Redesigning a nanobody against a bacterial DUF5678 protein

The target is a DUF5678 domain-containing protein from bacteria: MGKKLTWEDMKKNYPDEWLLIADFELDSSGHVVSGVVERHSKEKGDVYRLPALGRSSAFRYTGESDF

The starting binder, a nanobody numbered sequentially along its chain, was: QVQLQESGGGLVQPGGSLRLSCAASGLTSSNIVIGWFRQAPGKEREFVAMIFWDDGLPDYADSVKGRFTISRDNGKNTVYLQMDSLKPEDTAVYYCAAKSADFIPFYDPKEYSSWGQGTQVTVSS

Predicted structure:
Amino acid sequence: MGKKLTWEDMKKNYPDEWLLIADFELDSSGHVVSGVVERHSKEKGDVYRLPALGRSSAFRYTGESDF
Amino acid sequence: QVQLQESGGGLVQPGGSLRLSCAASGLTSSNIVIGWFRQAPGKEREFVAMIFWDDGLPDYADSVKGRFTISRDNGKNTVYLQMDSLKPEDTAVYYCAAKSADFIPFYDPKEYSSWGQGTQVTVSS
Repeated sequence: MGKKLTWEDMKKNYPDEWLLIADFELDSSGHVVSGVVERHSKEKGDVYRLPALGRSSAFRYTGESDF
Repeated sequence: QVQLQESGGGLVQPGGSLRLSCAASGLTSSNIVIGWFRQAPGKEREFVAMIFWDDGLPDYADSVKGRFTISRDNGKNTVYLQMDSLKPEDTAVYYCAAKSADFIPFYDPKEYSSWGQGTQVTVSS
């Protein structure tokens, strides 16, 4: 299940959802370019709350906060 | 950089209550998490509670759920930890801390970049 997606694919696949992204690449401004979506949910707590992941991963929202 | 200062600690009997405050300054983004951690003598710092600054969503360690409430003051840069039904096991120095919400984990003290000086809470009969 380690398919790498671009940020644009993530927004298309998981609109208005919170994502936990592993194996991520960032641009020079800190925005996610690509990565593996490990977890996604419309509920913020469902994404960050499970400590079983045990590693640093990027935590992002795909909704209208592009600004 | 974010600067944090705790207050409100003290001595209280078991079953009692205290409210801790964490005053934050130097916030340059609302995309942060403010957390409370505690450290008893001879132990490592452990997660107690956290709150997302932007939407106020709280979370808690299992050992304090139902007894502690974290909240953020409207109009102030202050986070509170209301501690009710206190037990001797809650005795510790309590620290507030801040980190970016851009990356997990949120429960690990090693991930937090800004720390207050700590406030002592002692629960003793």

All structures and binding outcomes described here came from computer prediction and were not measured.

The first variant put tyrosine in place of Phe52 in the binder's CDR2, and asparagine in place of Asp102 and leucine in place of Phe106 in CDR3. In their presence, predicted binding appeared greatly diminished. Phe52 and Phe106 had both rested against the target's Tyr48 and Phe59, while Asp102 had hydrogen bonded through its backbone to the target's Phe59 and Arg60. The variant could not be placed reliably on the target, and no single replacement could be blamed.

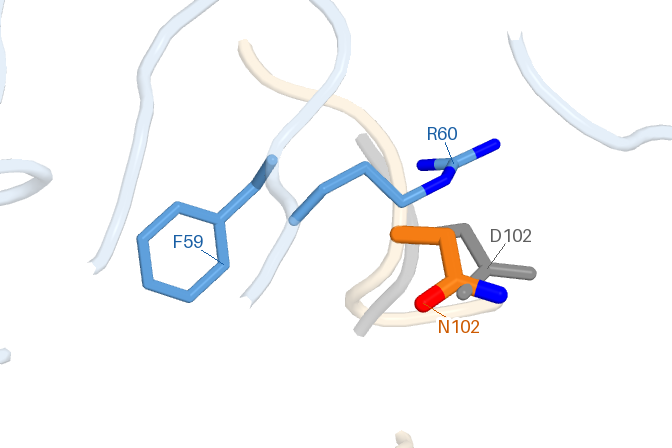
Asparagine in place of Asp102 near the target's Phe59 and Arg60, with the old side chain gray, the new one orange and target residues blue. In every panel, a dashed line is a polar contact in that particular model; the text follows the consensus of the predictions, so the two can differ.

When asparagine was introduced in place of Phe52, the modelled complex was much weaker, again with no dependable binding position. The phenylalanine had touched the target's Lys44, Tyr48 and Phe59. A small polar amide probably could not stand in for a hydrophobic ring among these side chains.

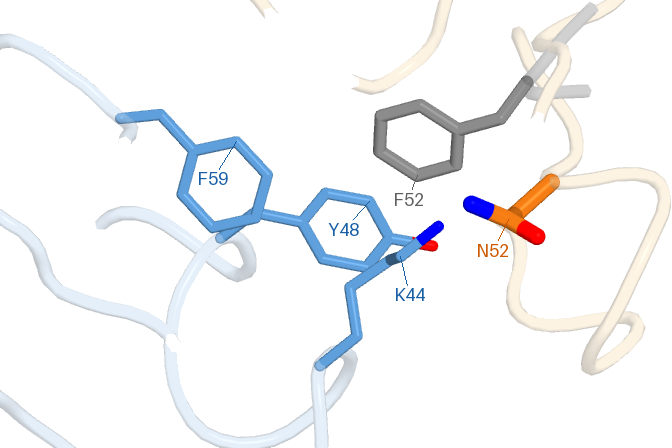
Asparagine in place of Phe52, with the target's Lys44, Tyr48 and Phe59.

With tyrosine in place of Asp102, predicted binding went up. The backbone hydrogen bonds to the target's Phe59 and Arg60 survived, as did the contact with Arg60, while the binder's Ile104 lost its packing against target Ser57. A ring can lie favorably along an arginine, but the contacts alone did not explain the gain. This variant became the current lead.

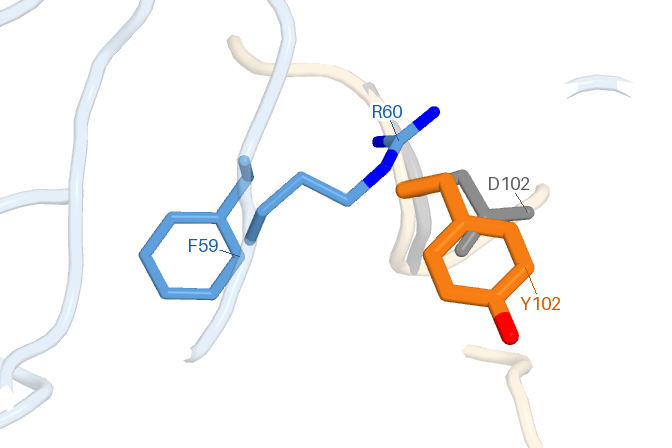
Tyrosine in place of Asp102, with the target's Phe59 and Arg60.

Next came tyrosine in place of Ile32 in CDR1, phenylalanine in place of Pro58 in CDR2 and tryptophan in place of Ile104 in CDR3. In their presence, predicted binding appeared enhanced. Position 32 made no lasting contact either way. Where proline had only grazed the target's Tyr48, the backbone of Phe58 hydrogen bonded to Tyr48 and Arg49, although the binder's Asp59 lost its own polar bonds to that pair.

Like isoleucine, Trp104 touched the target's Leu20 and Tyr48 and paired backbones with Ser57. It traded contacts with target Val47 and Phe59 for Gly54 and Arg55, and hydrogen bonded to the Tyr48 backbone, something an isoleucine side chain cannot do. The credit could not be divided, and all three replacements were carried into the current lead.

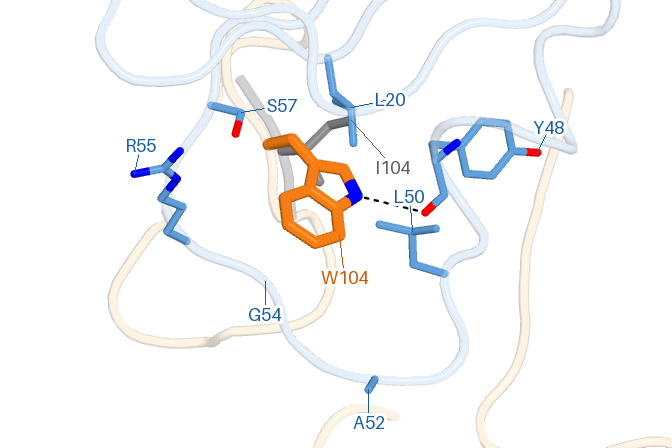
Tryptophan in place of Ile104, with target residues including Leu20, Tyr48, Gly54, Arg55 and Ser57.

When aspartate was reintroduced in place of Tyr102, the modelled complex was weaker. In the current lead, Tyr102 reached the target's Phe67 as well as Arg60. Aspartate kept the backbone bonds and the Arg60 contact, but both it and the neighboring Ala101 lost touch with Phe67. This suggested that a ring served better here than a negative charge, even beside an arginine.

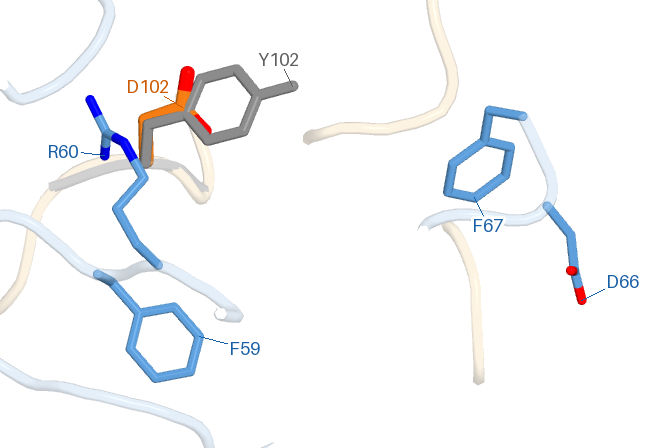
Aspartate in place of Tyr102, with the target's Phe59, Arg60, Asp66 and Phe67.

With leucine in place of Tyr102, isoleucine in place of Phe106 and tryptophan in place of Tyr107, all in CDR3, predicted binding went down sharply. Leu102 kept the backbone bonds and the target's Phe67 but no longer lay against Arg60. Ile106 merely brushed the target's Tyr48, where phenylalanine had met both Tyr48 and Phe59. Trp107 made firmer contact with target Leu50, which apparently could not make up for the other changes.

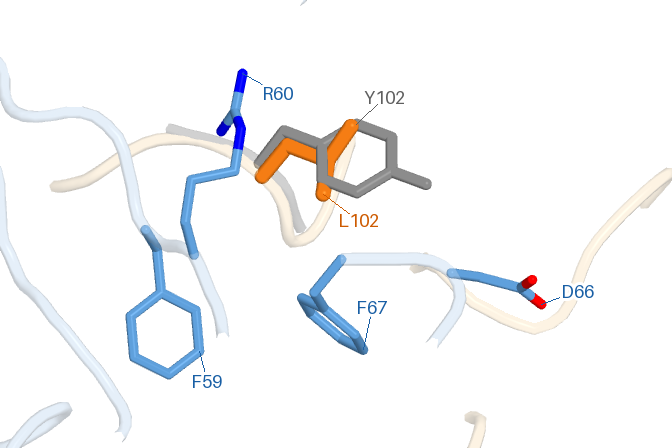
Leucine in place of Tyr102, with the target's Phe59, Arg60, Asp66 and Phe67.

In the presence of glutamate in place of Phe58, histidine in place of Phe103 and valine in place of Trp104, predicted binding appeared diminished. Glu58 lacked the backbone bonds to the target's Tyr48 and Arg49, and His103 held target Phe24 and Ala58 but lost Leu26. Val104 still touched Leu20 and paired with Ser57 on the target, but gave up Tyr48. The binder's Asp59 regained its hydrogen bond to Tyr48 and salt bridge with Arg49, evidently not enough to offset the losses.

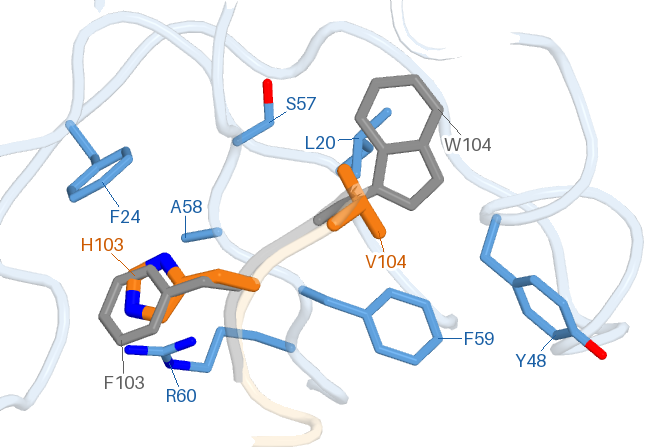
Valine in place of Trp104 and histidine in place of Phe103, with target residues including Leu20, Phe24, Tyr48 and Ser57.

When phenylalanine was introduced in place of Ala101 in CDR3, the modelled complex was far weaker. Alanine had sat against the target's Phe67, whereas the ring lost that contact and only skimmed target Phe59. The likely reading was that this spot had room for only a small side chain.

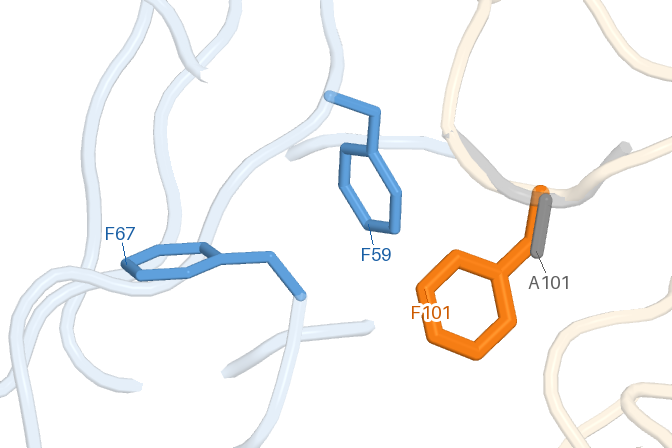
Phenylalanine in place of Ala101, with the target's Phe59 and Phe67.

With proline in place of the binder's Asp59 in CDR2, predicted binding fell steeply. The position switched its contact from the target's Arg49 to Tyr48, and the adjacent Phe58 lost its backbone bonds to both. Proline restricts the backbone and lacks an amide hydrogen, so it may have disturbed this stretch. New contacts from Trp104 to target Arg39 and from Tyr107 to target Arg49 did not compensate.

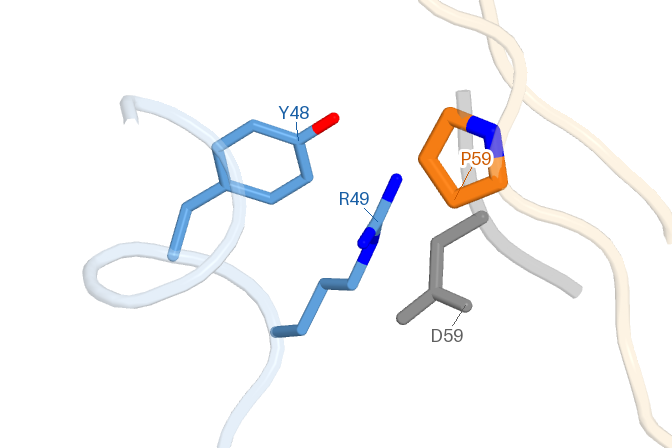
Proline in place of Asp59, with the target's Tyr48 and Arg49.

In the presence of tyrosine in place of Phe52, this time alone, predicted binding appeared strongly diminished. The ring still met the target's Lys44, Tyr48 and Phe59. Elsewhere, Ala101 lost target Phe67 and Trp104 gained target Pro51, shifts that hardly explained so large a drop. Taken with the asparagine result, it suggested that position 52 tolerated polar groups poorly, even one hydroxyl.

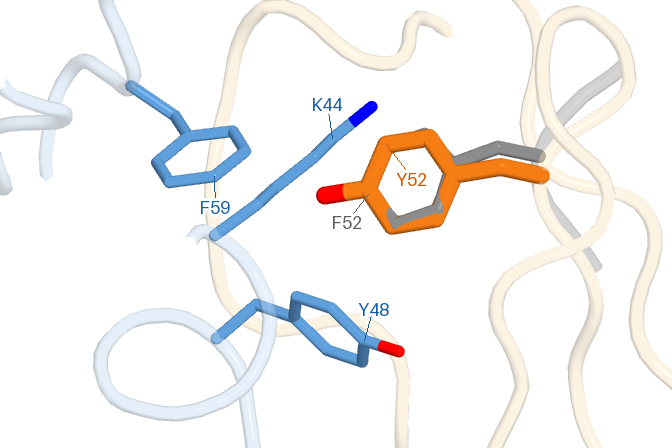
Tyrosine in place of Phe52, with the target's Lys44, Tyr48 and Phe59.

When glutamine in place of Met50 in CDR2, histidine in place of Tyr102 and tyrosine in place of Phe103 were introduced together, the modelled complex was about as tight as before. Gln50 loosened methionine's contact with the target's Tyr48, and Tyr103 lost target Leu26. His102 kept all of tyrosine's contacts, consistent with a flat ring suiting that position. The binder's Asn31 also gained a hydrogen bond to the backbone of target Asp66, so gains and losses may have cancelled. The current lead stayed.

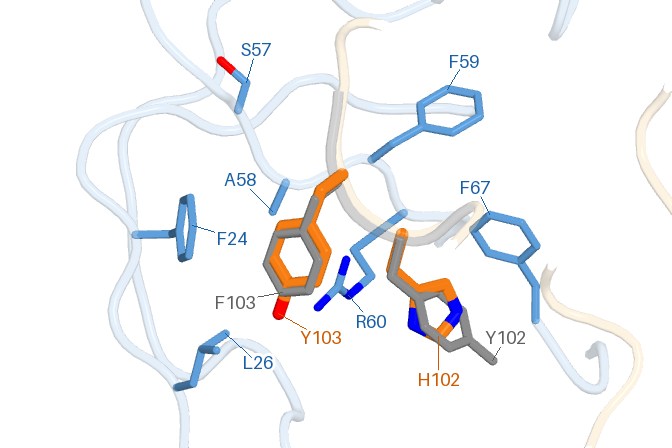
Histidine in place of Tyr102 and tyrosine in place of Phe103, with target residues including Phe24, Leu26, Arg60 and Phe67.

With phenylalanine in place of Leu57 in CDR2, predicted binding dropped sharply. Leucine had nestled against Lys44 and Tyr48 on a target helix, and the variant had no trustworthy docked arrangement. A larger, stiffer side chain may have fitted poorly there.

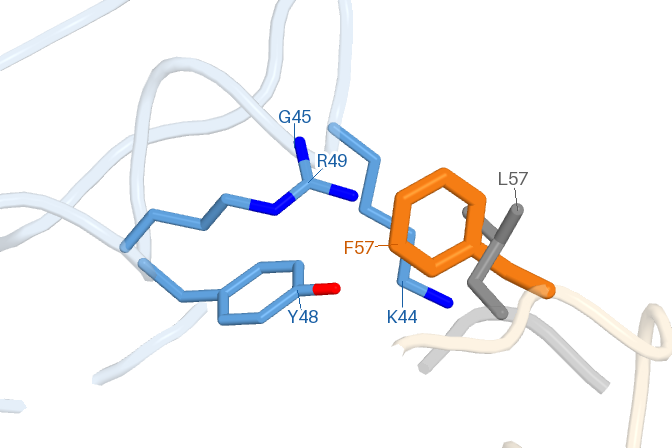
Phenylalanine in place of Leu57, with the target's Lys44, Gly45, Tyr48 and Arg49.

In the presence of histidine in place of Tyr107, predicted binding appeared enhanced. Tyrosine had only lightly touched the target's Leu50 and Leu53, and histidine just grazed Leu50. The smaller ring may have sat more easily at this edge, though no new contact accounted for the gain. His107 joined the current lead.

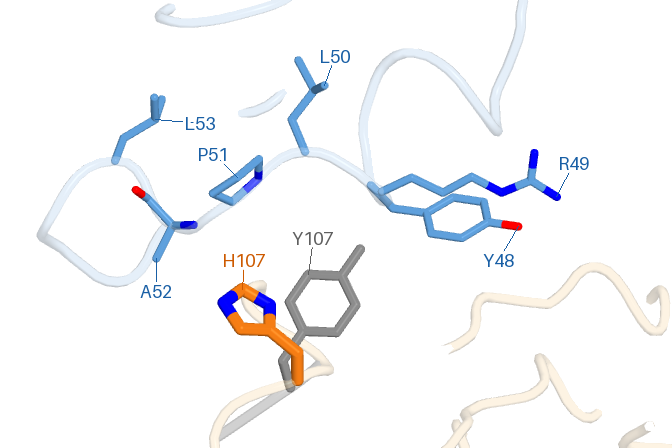
Histidine in place of Tyr107, beside the target's stretch from Tyr48 to Leu53.

When aspartate was introduced in place of Ser29 in CDR1, the modelled complex was essentially no different. Neither residue made sustained contact with the target, so the added charge presumably had little to act on. Serine was kept.

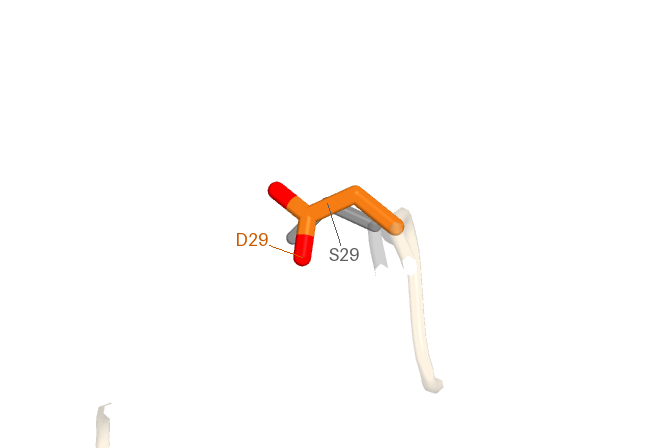
Aspartate in place of Ser29, with no target residue near enough to show.

With tyrosine in place of Leu57, predicted binding went down. Tyrosine kept the contacts with the target's Lys44 and Tyr48, but the binder's Asp54 lost its salt bridge to Lys44, and Ala101 and Tyr102 both parted from target Phe67. As with phenylalanine, the bulky ring may have shifted how the binder sat.

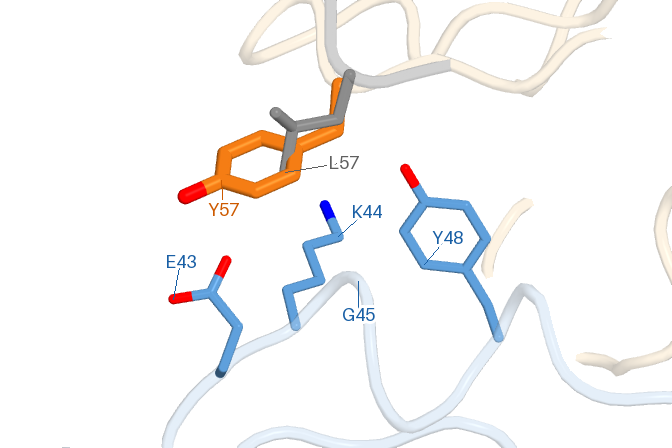
Tyrosine in place of Leu57, with the target's Glu43, Lys44, Gly45 and Tyr48.

In the presence of isoleucine in place of Leu57, threonine in place of Phe58 and aspartate in place of Tyr102, predicted binding appeared greatly diminished. Ile57 kept the target's Tyr48 but lost Lys44, and Thr58 lacked the backbone bonds to Tyr48 and Arg49. Asp102 and Ala101 again lost target Phe67. Aspartate alone had cost less in an earlier lead, so the CDR2 replacements probably added to the damage.

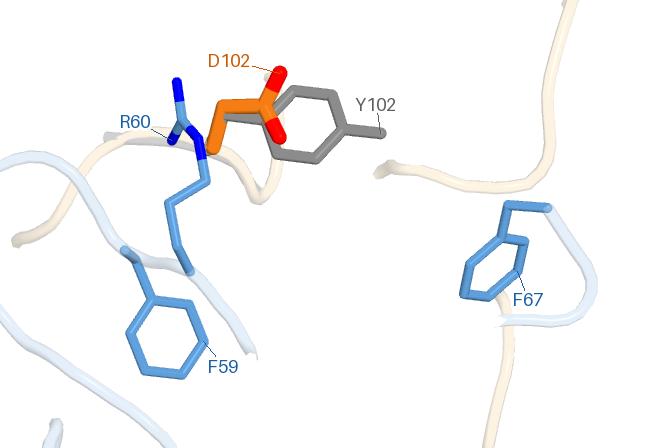
Aspartate in place of Tyr102, with the target's Phe59, Arg60 and Phe67.

The best design overall was therefore the variant that added His107 to Tyr32, Phe58, Tyr102 and Trp104. It was predicted to bind far better than the starting nanobody, with a confidently modelled interface.

Its sequence was: QVQLQESGGGLVQPGGSLRLSCAASGLTSSNYVIGWFRQAPGKEREFVAMIFWDDGLFDYADSVKGRFTISRDNGKNTVYLQMDSLKPEDTAVYYCAAKSAYFWPFHDPKEYSSWGQGTQVTVSS

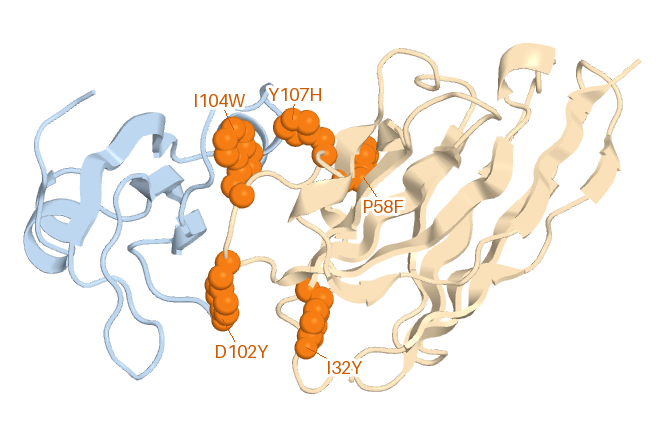
The final complex, with the target pale blue, the binder pale orange and side chains that differ from the start as orange spheres.

For this target, the predictions favored hydrophobic cover around its Tyr48 and Phe59. The binder's Phe52 and Phe106 met both, and Met50 and Leu57 added contact with Tyr48. Asp54 and Asp55 supplied negative charge for the target's Lys44, while the backbone of Phe58 bonded to Tyr48 and Arg49.

In CDR3, the predictions favored backbone pairing from positions 102 and 104 to the target's strand at Phe59 and Ser57. Around it, they favored a small Ala101 against target Phe67, a ring at 102 against Arg60 and Phe67, and Phe103 against Phe24, Leu26 and Ala58. Trp104, though never tested alone, covered the target's Leu20, Tyr48 and Pro51 through Leu53 in the final model, and histidine was preferred to tyrosine at 107. The predictions argued against polar groups at binder position 52, aromatic rings at 57 and 101, proline at 59 and aspartate at 102.